Q: The starting design is a 63-residue minibinder against a bacterial TsaA-like domain-containing protein.

Target: MAVTMHPIGTVRTDGAAPPRHWSVSEETGILDIAPEFARGLRDIQPGQHIVVLFHFHDSPGFTSDALVQTPPHKGVPLGVFSICSPRRPNPIGLSVLEVINVVDTHIHVKGVDMLDGTPILDIKPHITG

Binder: MRRYYGYRIKRVKGRYKAIIYRSDENKNPERIEFNGGDTLKEAKRFVRIHIRILKERDREEDR

Predicted starting complex, target first:
Amino acid sequence: MAVTMHPIGTVRTDGAAPPRHWSVSEETGILDIAPEFARGLRDIQPGQHIVVLFHFHDSPGFTSDALVQTPPHKGVPLGVFSICSPRRPNPIGLSVLEVINVVDTHIHVKGVDMLDGTPILDIKPHITG
Amino acid sequence: MRRYYGYRIKRVKGRYKAIIYRSDENKNPERIEFNGGDTLKEAKRFVRIHIRILKERDREEDR
């Protein structure tokens, strides 16, 4: 039995090398949201932070060998659900981005760490405090 | 159908305002304004990406 998800839009950036992690990225981009979801964007405002769930559509295939990986910055083996590796059973990524503007169904954001054309699965508020 | 895309970026009170204008040969120009950010580089990047999105969507509609 498969679960099917339908992207709500795509991440758009001007296409340089892969960006740094969202926690240190200064890269800007636009979340190009399909017009049918426009009403869902009504309360997103500049200055907010949003959680963007996306598909690692260029991720390498996953095999059970990847259930434990050694991240380069950690140097010790960790289970895949304790790291953010794109090599995972369901290649879903998570980034926290700052909203700069909302222009129709185009969300201008900062902190982008995805490639141009990355499918967006969902957007949620980033609750702090 | 032929379409035209332009932009202007203005510095206003130490920030950058961006204006995208878009028209076709048969319609009045459309104007899209937004806060372009704190640097010219950021403002230009938002404009460039936004115009590219508009061009892609316009090509889809013109099919």

How does it sit?

A: Its helix lies across the target's strands and neighboring loops. Binder Phe46, Ile49, His50 and Ile53 cover a patch around target Thr28, Ile30, His106 and His108, flanked by salt bridges, while Phe34 and Asn35 contribute from the binder's third strand. Every structure and outcome here is a computed prediction, with no laboratory measurement behind it.

Q: With that as the template, the first step changes asparagine 35 to tryptophan, arginine 45 to leucine and phenylalanine 46 to serine. What happens?

A: The variant is a far poorer predicted binder. It loses a backbone hydrogen bond to target Asn101 and salt bridges to Asp14 and Glu27, and the small serine only grazes the surface. No single mutation can be blamed.

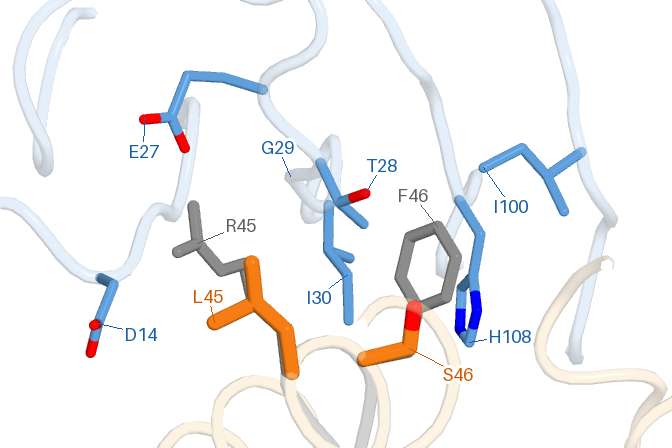
Phenylalanine 46 to serine and arginine 45 to leucine, old side chains gray and new orange, with target Asp14, Thr28 and His108 in blue. These views use one predicted model apiece and draw its polar contacts as dashes; a bond that most other predictions lack is treated as absent in the text.

Q: What about phenylalanine 34 to glutamate, asparagine 35 to leucine and phenylalanine 46 to leucine?

A: A much weaker binder is expected. Both rings touch target His108 in the template, but the variant has no reliable placement, so its contacts can't be compared.

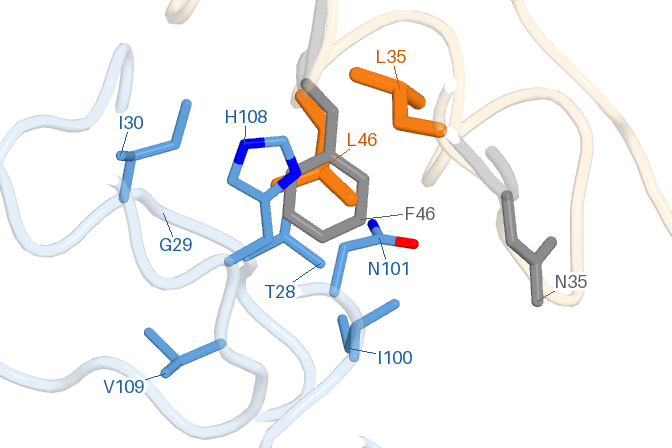
Phenylalanine 46 to leucine and asparagine 35 to leucine, near target Thr28, Asn101 and His108.

Q: And phenylalanine 46 to threonine alone?

A: Predicted binding is about the same. Threonine keeps target His108 but gives up Thr28 and Ile100, while binder Glu42 picks up Thr28. The large ring seems dispensable.

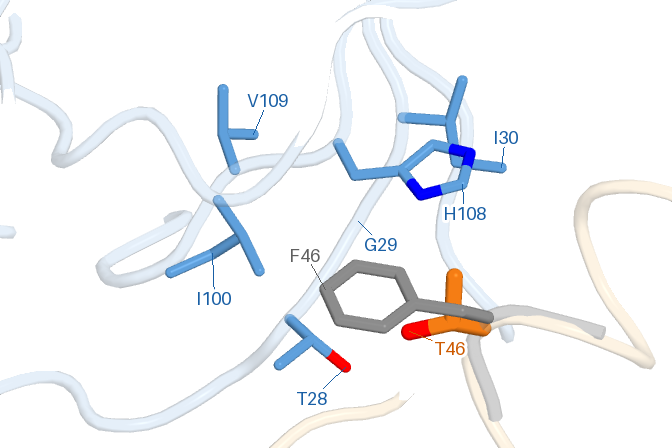
Phenylalanine 46 to threonine, with target Thr28, Ile100 and His108.

Q: Next, along the helix: phenylalanine 46 to serine, arginine 52 to glutamine and isoleucine 53 to arginine?

A: This is a far poorer predicted binder, with no dependable pose. The mutations remove two hydrophobic side chains and the charge paired with target Asp116, and any of these could matter.

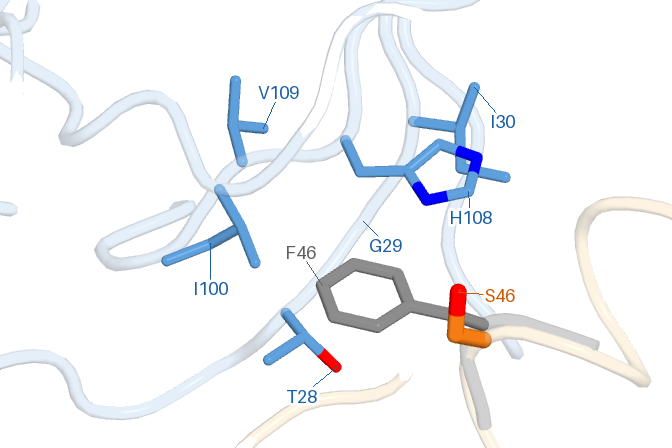
Phenylalanine 46 to serine, overlaid on the template's pose beside target Thr28, Ile100 and His108.

Q: How does isoleucine 53 to methionine fare?

A: It is expected to be a weaker binder. Both residues touch target Arg12, Ile30, Asp32 and His106, so the contacts don't explain it. Perhaps the stiffer, branched isoleucine fits better.

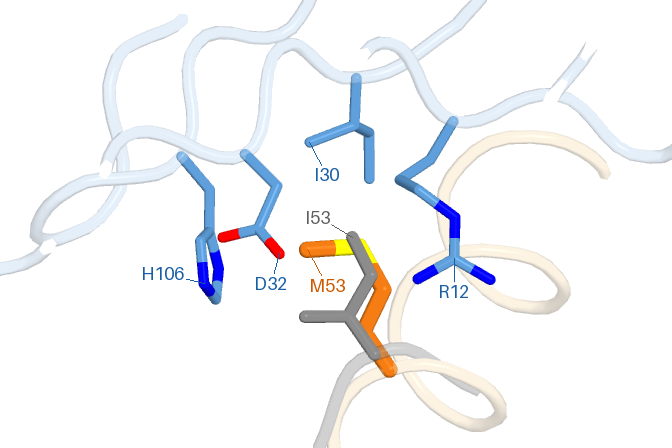
Isoleucine 53 to methionine, among target Arg12, Ile30, Asp32 and His106.

Q: Still on the helix, glutamate 42 to phenylalanine, arginine 45 to lysine and arginine 57 to leucine?

A: Together they give a poorer predicted binder. Salt bridges from these positions to target Lys110, Asp14 and Asp32 disappear, though the one to Glu27 survives. The new ring rests against target Thr28 and Lys110, apparently without compensating, and the leucine finds no lasting partner.

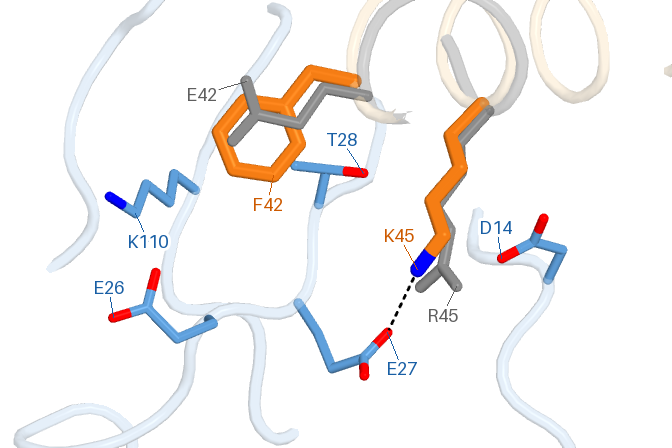
Arginine 45 to lysine and glutamate 42 to phenylalanine, near target Asp14, Glu27 and Lys110.

Q: What of arginine 45 to tryptophan, phenylalanine 46 to isoleucine and histidine 50 to phenylalanine?

A: The prediction is a weaker binder. All three still meet the target, and tryptophan hydrogen-bonds to its Thr28 backbone. However, the arginine's salt bridges and the histidine's hydrogen bonds are gone, and added hydrophobic surface may not replace them.

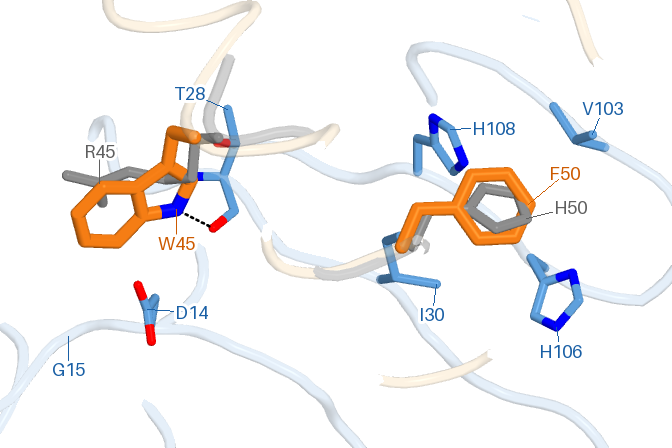
Arginine 45 to tryptophan and histidine 50 to phenylalanine, with target Asp14, Thr28, His106 and His108.

Q: And histidine 50 to isoleucine by itself?

A: That is a poorer predicted binder. Histidine hydrogen-bonds to target His106 and His108, whereas isoleucine's side chain cannot and touches only Ile30. That target residue also trades contact with binder Ile53 for Phe46.

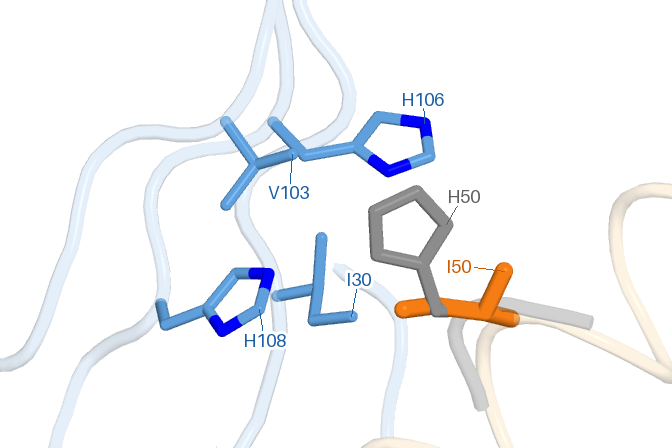
Histidine 50 to isoleucine, facing target Ile30, His106 and His108.

Q: Histidine 50 to valine?

A: Again, a weaker binder is expected. Valine only brushes the patch, binder Asn35 loses its bond to target Asn101, and binder Ile53 leaves target Ile30. Both single mutations suggest that this position needs reach and hydrogen bonding.

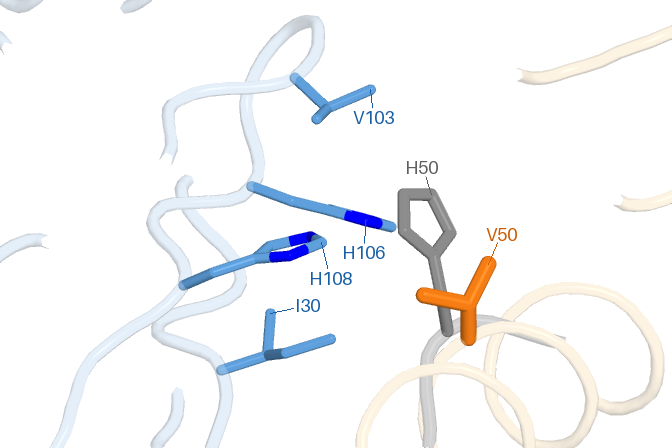
Histidine 50 to valine, facing target Ile30, His106 and His108.

Q: Suppose histidine 50 to valine comes with phenylalanine 34 to arginine and phenylalanine 46 to alanine?

A: The result is a much poorer predicted binder that cannot be placed with confidence. All three rings around target His108 go at once, plausibly leaving too little to seat the binder.

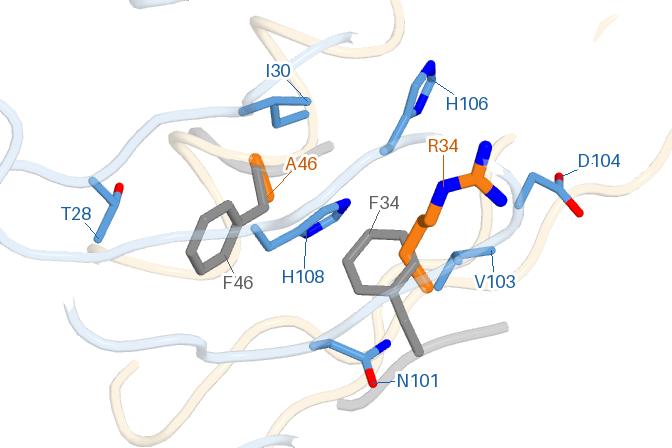
Phenylalanine 34 to arginine and phenylalanine 46 to alanine, near target Thr28, Val103 and His108.

Q: Toward the helix's end, what does arginine 57 to tyrosine do?

A: Expected binding hardly changes. A hydrogen bond to target Asp32 replaces the salt bridge there and the contacts with Ile33 and Pro35, so those appear nonessential.

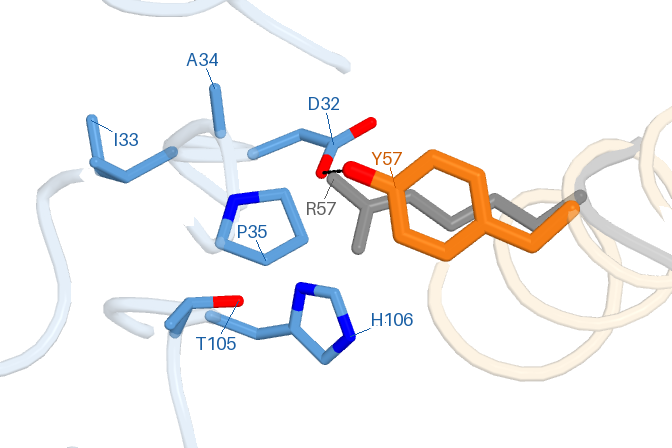
Arginine 57 to tyrosine, beside target Asp32, Ile33 and Pro35.

Q: And arginine 45 to lysine alone?

A: It is a comparable predicted binder. Lysine, also positive, keeps the bridges to target Asp14 and Glu27 and adds a hydrogen bond to the Thr28 backbone.

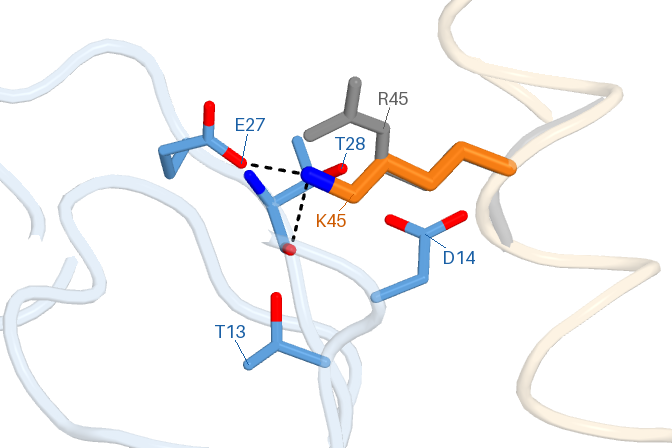
Arginine 45 to lysine, beside target Asp14, Glu27 and Thr28.

Q: The next step combines isoleucine 49 to valine, arginine 52 to phenylalanine and arginine 57 to lysine. How does it compare?

A: Predicted binding stays level. Valine keeps isoleucine's partners. Phenylalanine gives up target Thr13 and Asp116 but lies against Arg12, removing a close pairing of positive charges. Lysine holds target Asp32 and bonds to His106. Gains and losses may cancel.

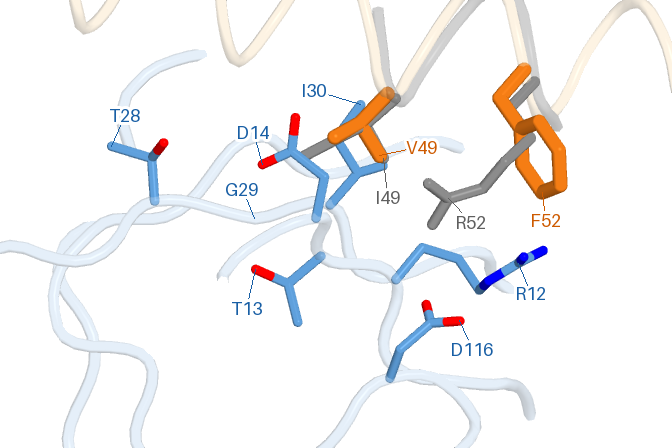
Isoleucine 49 to valine and arginine 52 to phenylalanine, with target Arg12, Ile30 and Asp116.

Q: What about phenylalanine 34 to leucine, asparagine 35 to proline and isoleucine 49 to histidine?

A: This is expected to be a far weaker binder, and no trustworthy pose emerges. Proline lacks a backbone NH and might disrupt the strand's link to target Asn101, while histidine might fit poorly by Ile30. Neither is isolated.

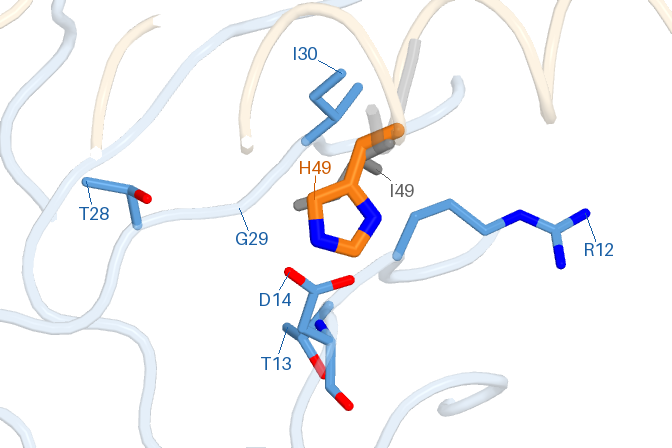
Isoleucine 49 to histidine, near target Arg12, Thr13, Asp14 and Ile30.

Q: And arginine 45 to proline, within the helix?

A: Modelled binding is roughly unchanged. Proline loses both salt bridges and merely skims target Asp14 and Thr28. Binder Glu42 also loses its bridge to target Lys110, while binder Phe46 gains target Val109. The contacts don't explain this tolerance.

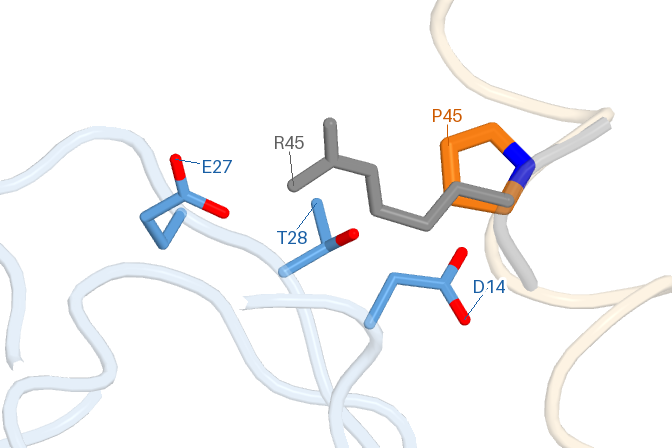
Arginine 45 to proline, beside target Asp14, Glu27 and Thr28.

Q: The template is still the starting design. What does arginine 57 to glutamate do?

A: It gives a better predicted binder and becomes the template. Glutamate trades arginine's contacts for a hydrogen bond to target His106, despite sitting near the like-charged Asp32. Binder Phe34 and Phe46 gain target Asn101 and Val109, respectively, so the benefit may come from how the whole interface settles.

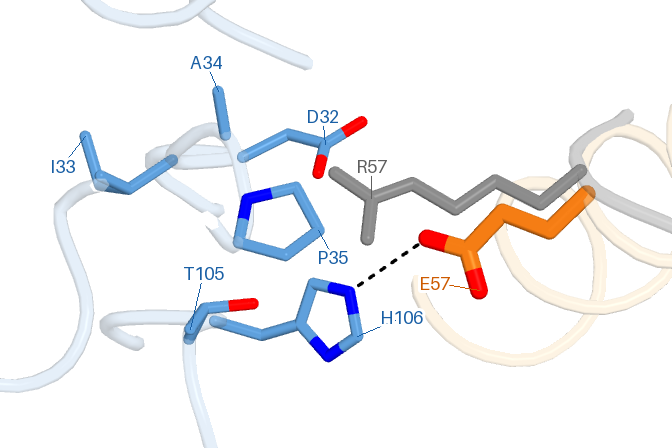
Arginine 57 to glutamate, near target Asp32 and His106.

Q: On that template, phenylalanine 46 to leucine?

A: A stronger binder is expected, and the mutation is kept. Leucine retains target Thr28 and His108 while dropping Ile100 and Val109. Those losses don't explain the gain, though a medium-sized hydrophobic residue may fit more comfortably.

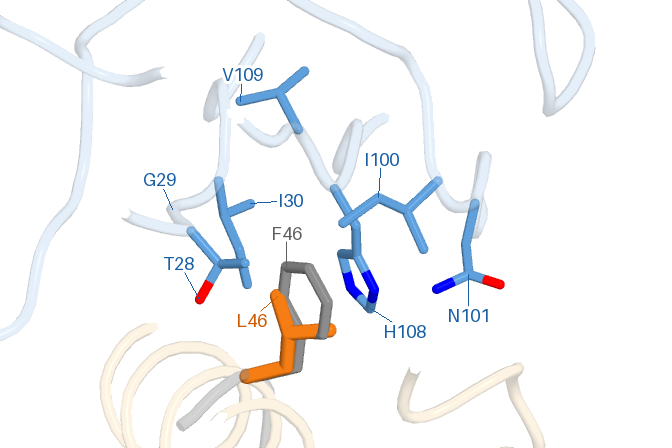
Phenylalanine 46 to leucine, with target Thr28, Ile100, His108 and Val109.

Q: Then arginine 11 to lysine, on the first strand, with glutamate 42 to glutamine and histidine 50 to glutamine?

A: This is a better predicted binder, and all three carry forward. Binder Gln42 exchanges the bridge to target Lys110 for backbone hydrogen bonds involving Glu26 and Thr28. Binder Gln50 loses target Val103, but its amide bonds to both His106 and His108, where the template's histidine bonds only to His108. Position 11 makes no stable contact before or after. The credit can't be divided.

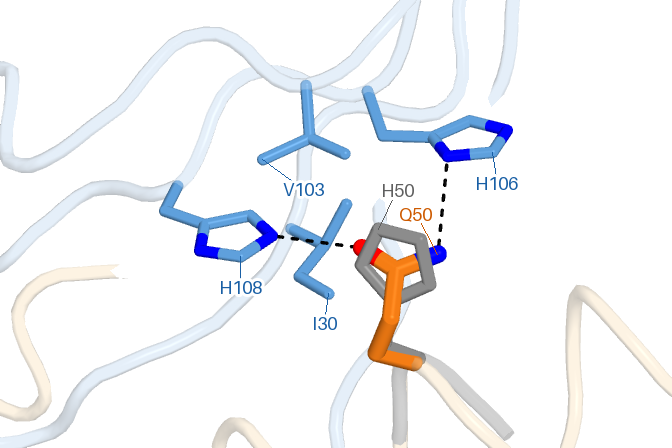
Histidine 50 to glutamine, facing target Ile30, His106 and His108.

Q: Which design comes out best overall?

A: That one, a far better predicted binder than the start, with a confidently modelled interface. It carries Lys11, Gln42, Leu46, Gln50 and Glu57.

Sequence: MRRYYGYRIKKVKGRYKAIIYRSDENKNPERIEFNGGDTLKQAKRLVRIQIRILKEEDREEDR

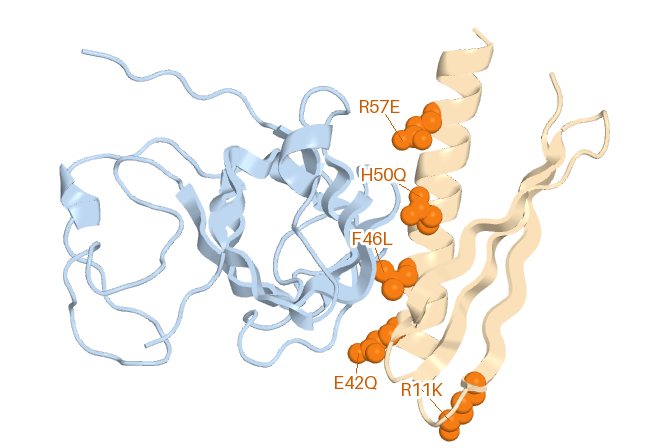
The final complex, target pale blue and binder pale orange, with side chains changed from the start as orange spheres.

Q: So what does this target want from a binder?

A: The predictions favor a helix that mixes hydrophobic contact with hydrogen bonding. Binder Leu46, Ile49 and Ile53 cover the patch around target Thr28 and Ile30, with isoleucine preferred over methionine at 53. Position 50 suits glutamine or histidine, which can bond to the target's histidines, and 57 does best with glutamate. At the edge, binder Gln42 meets the target's backbone, and Arg45, Arg48, Arg52 and Glu56 form salt bridges, though the charge at 45 seems optional.

They disfavor nonpolar residues at 50 and combinations that strip several polar contacts. Binder Phe34 and Asn35 are safest kept: every variant changing either is expected to be a far weaker binder, although neither is ever changed alone.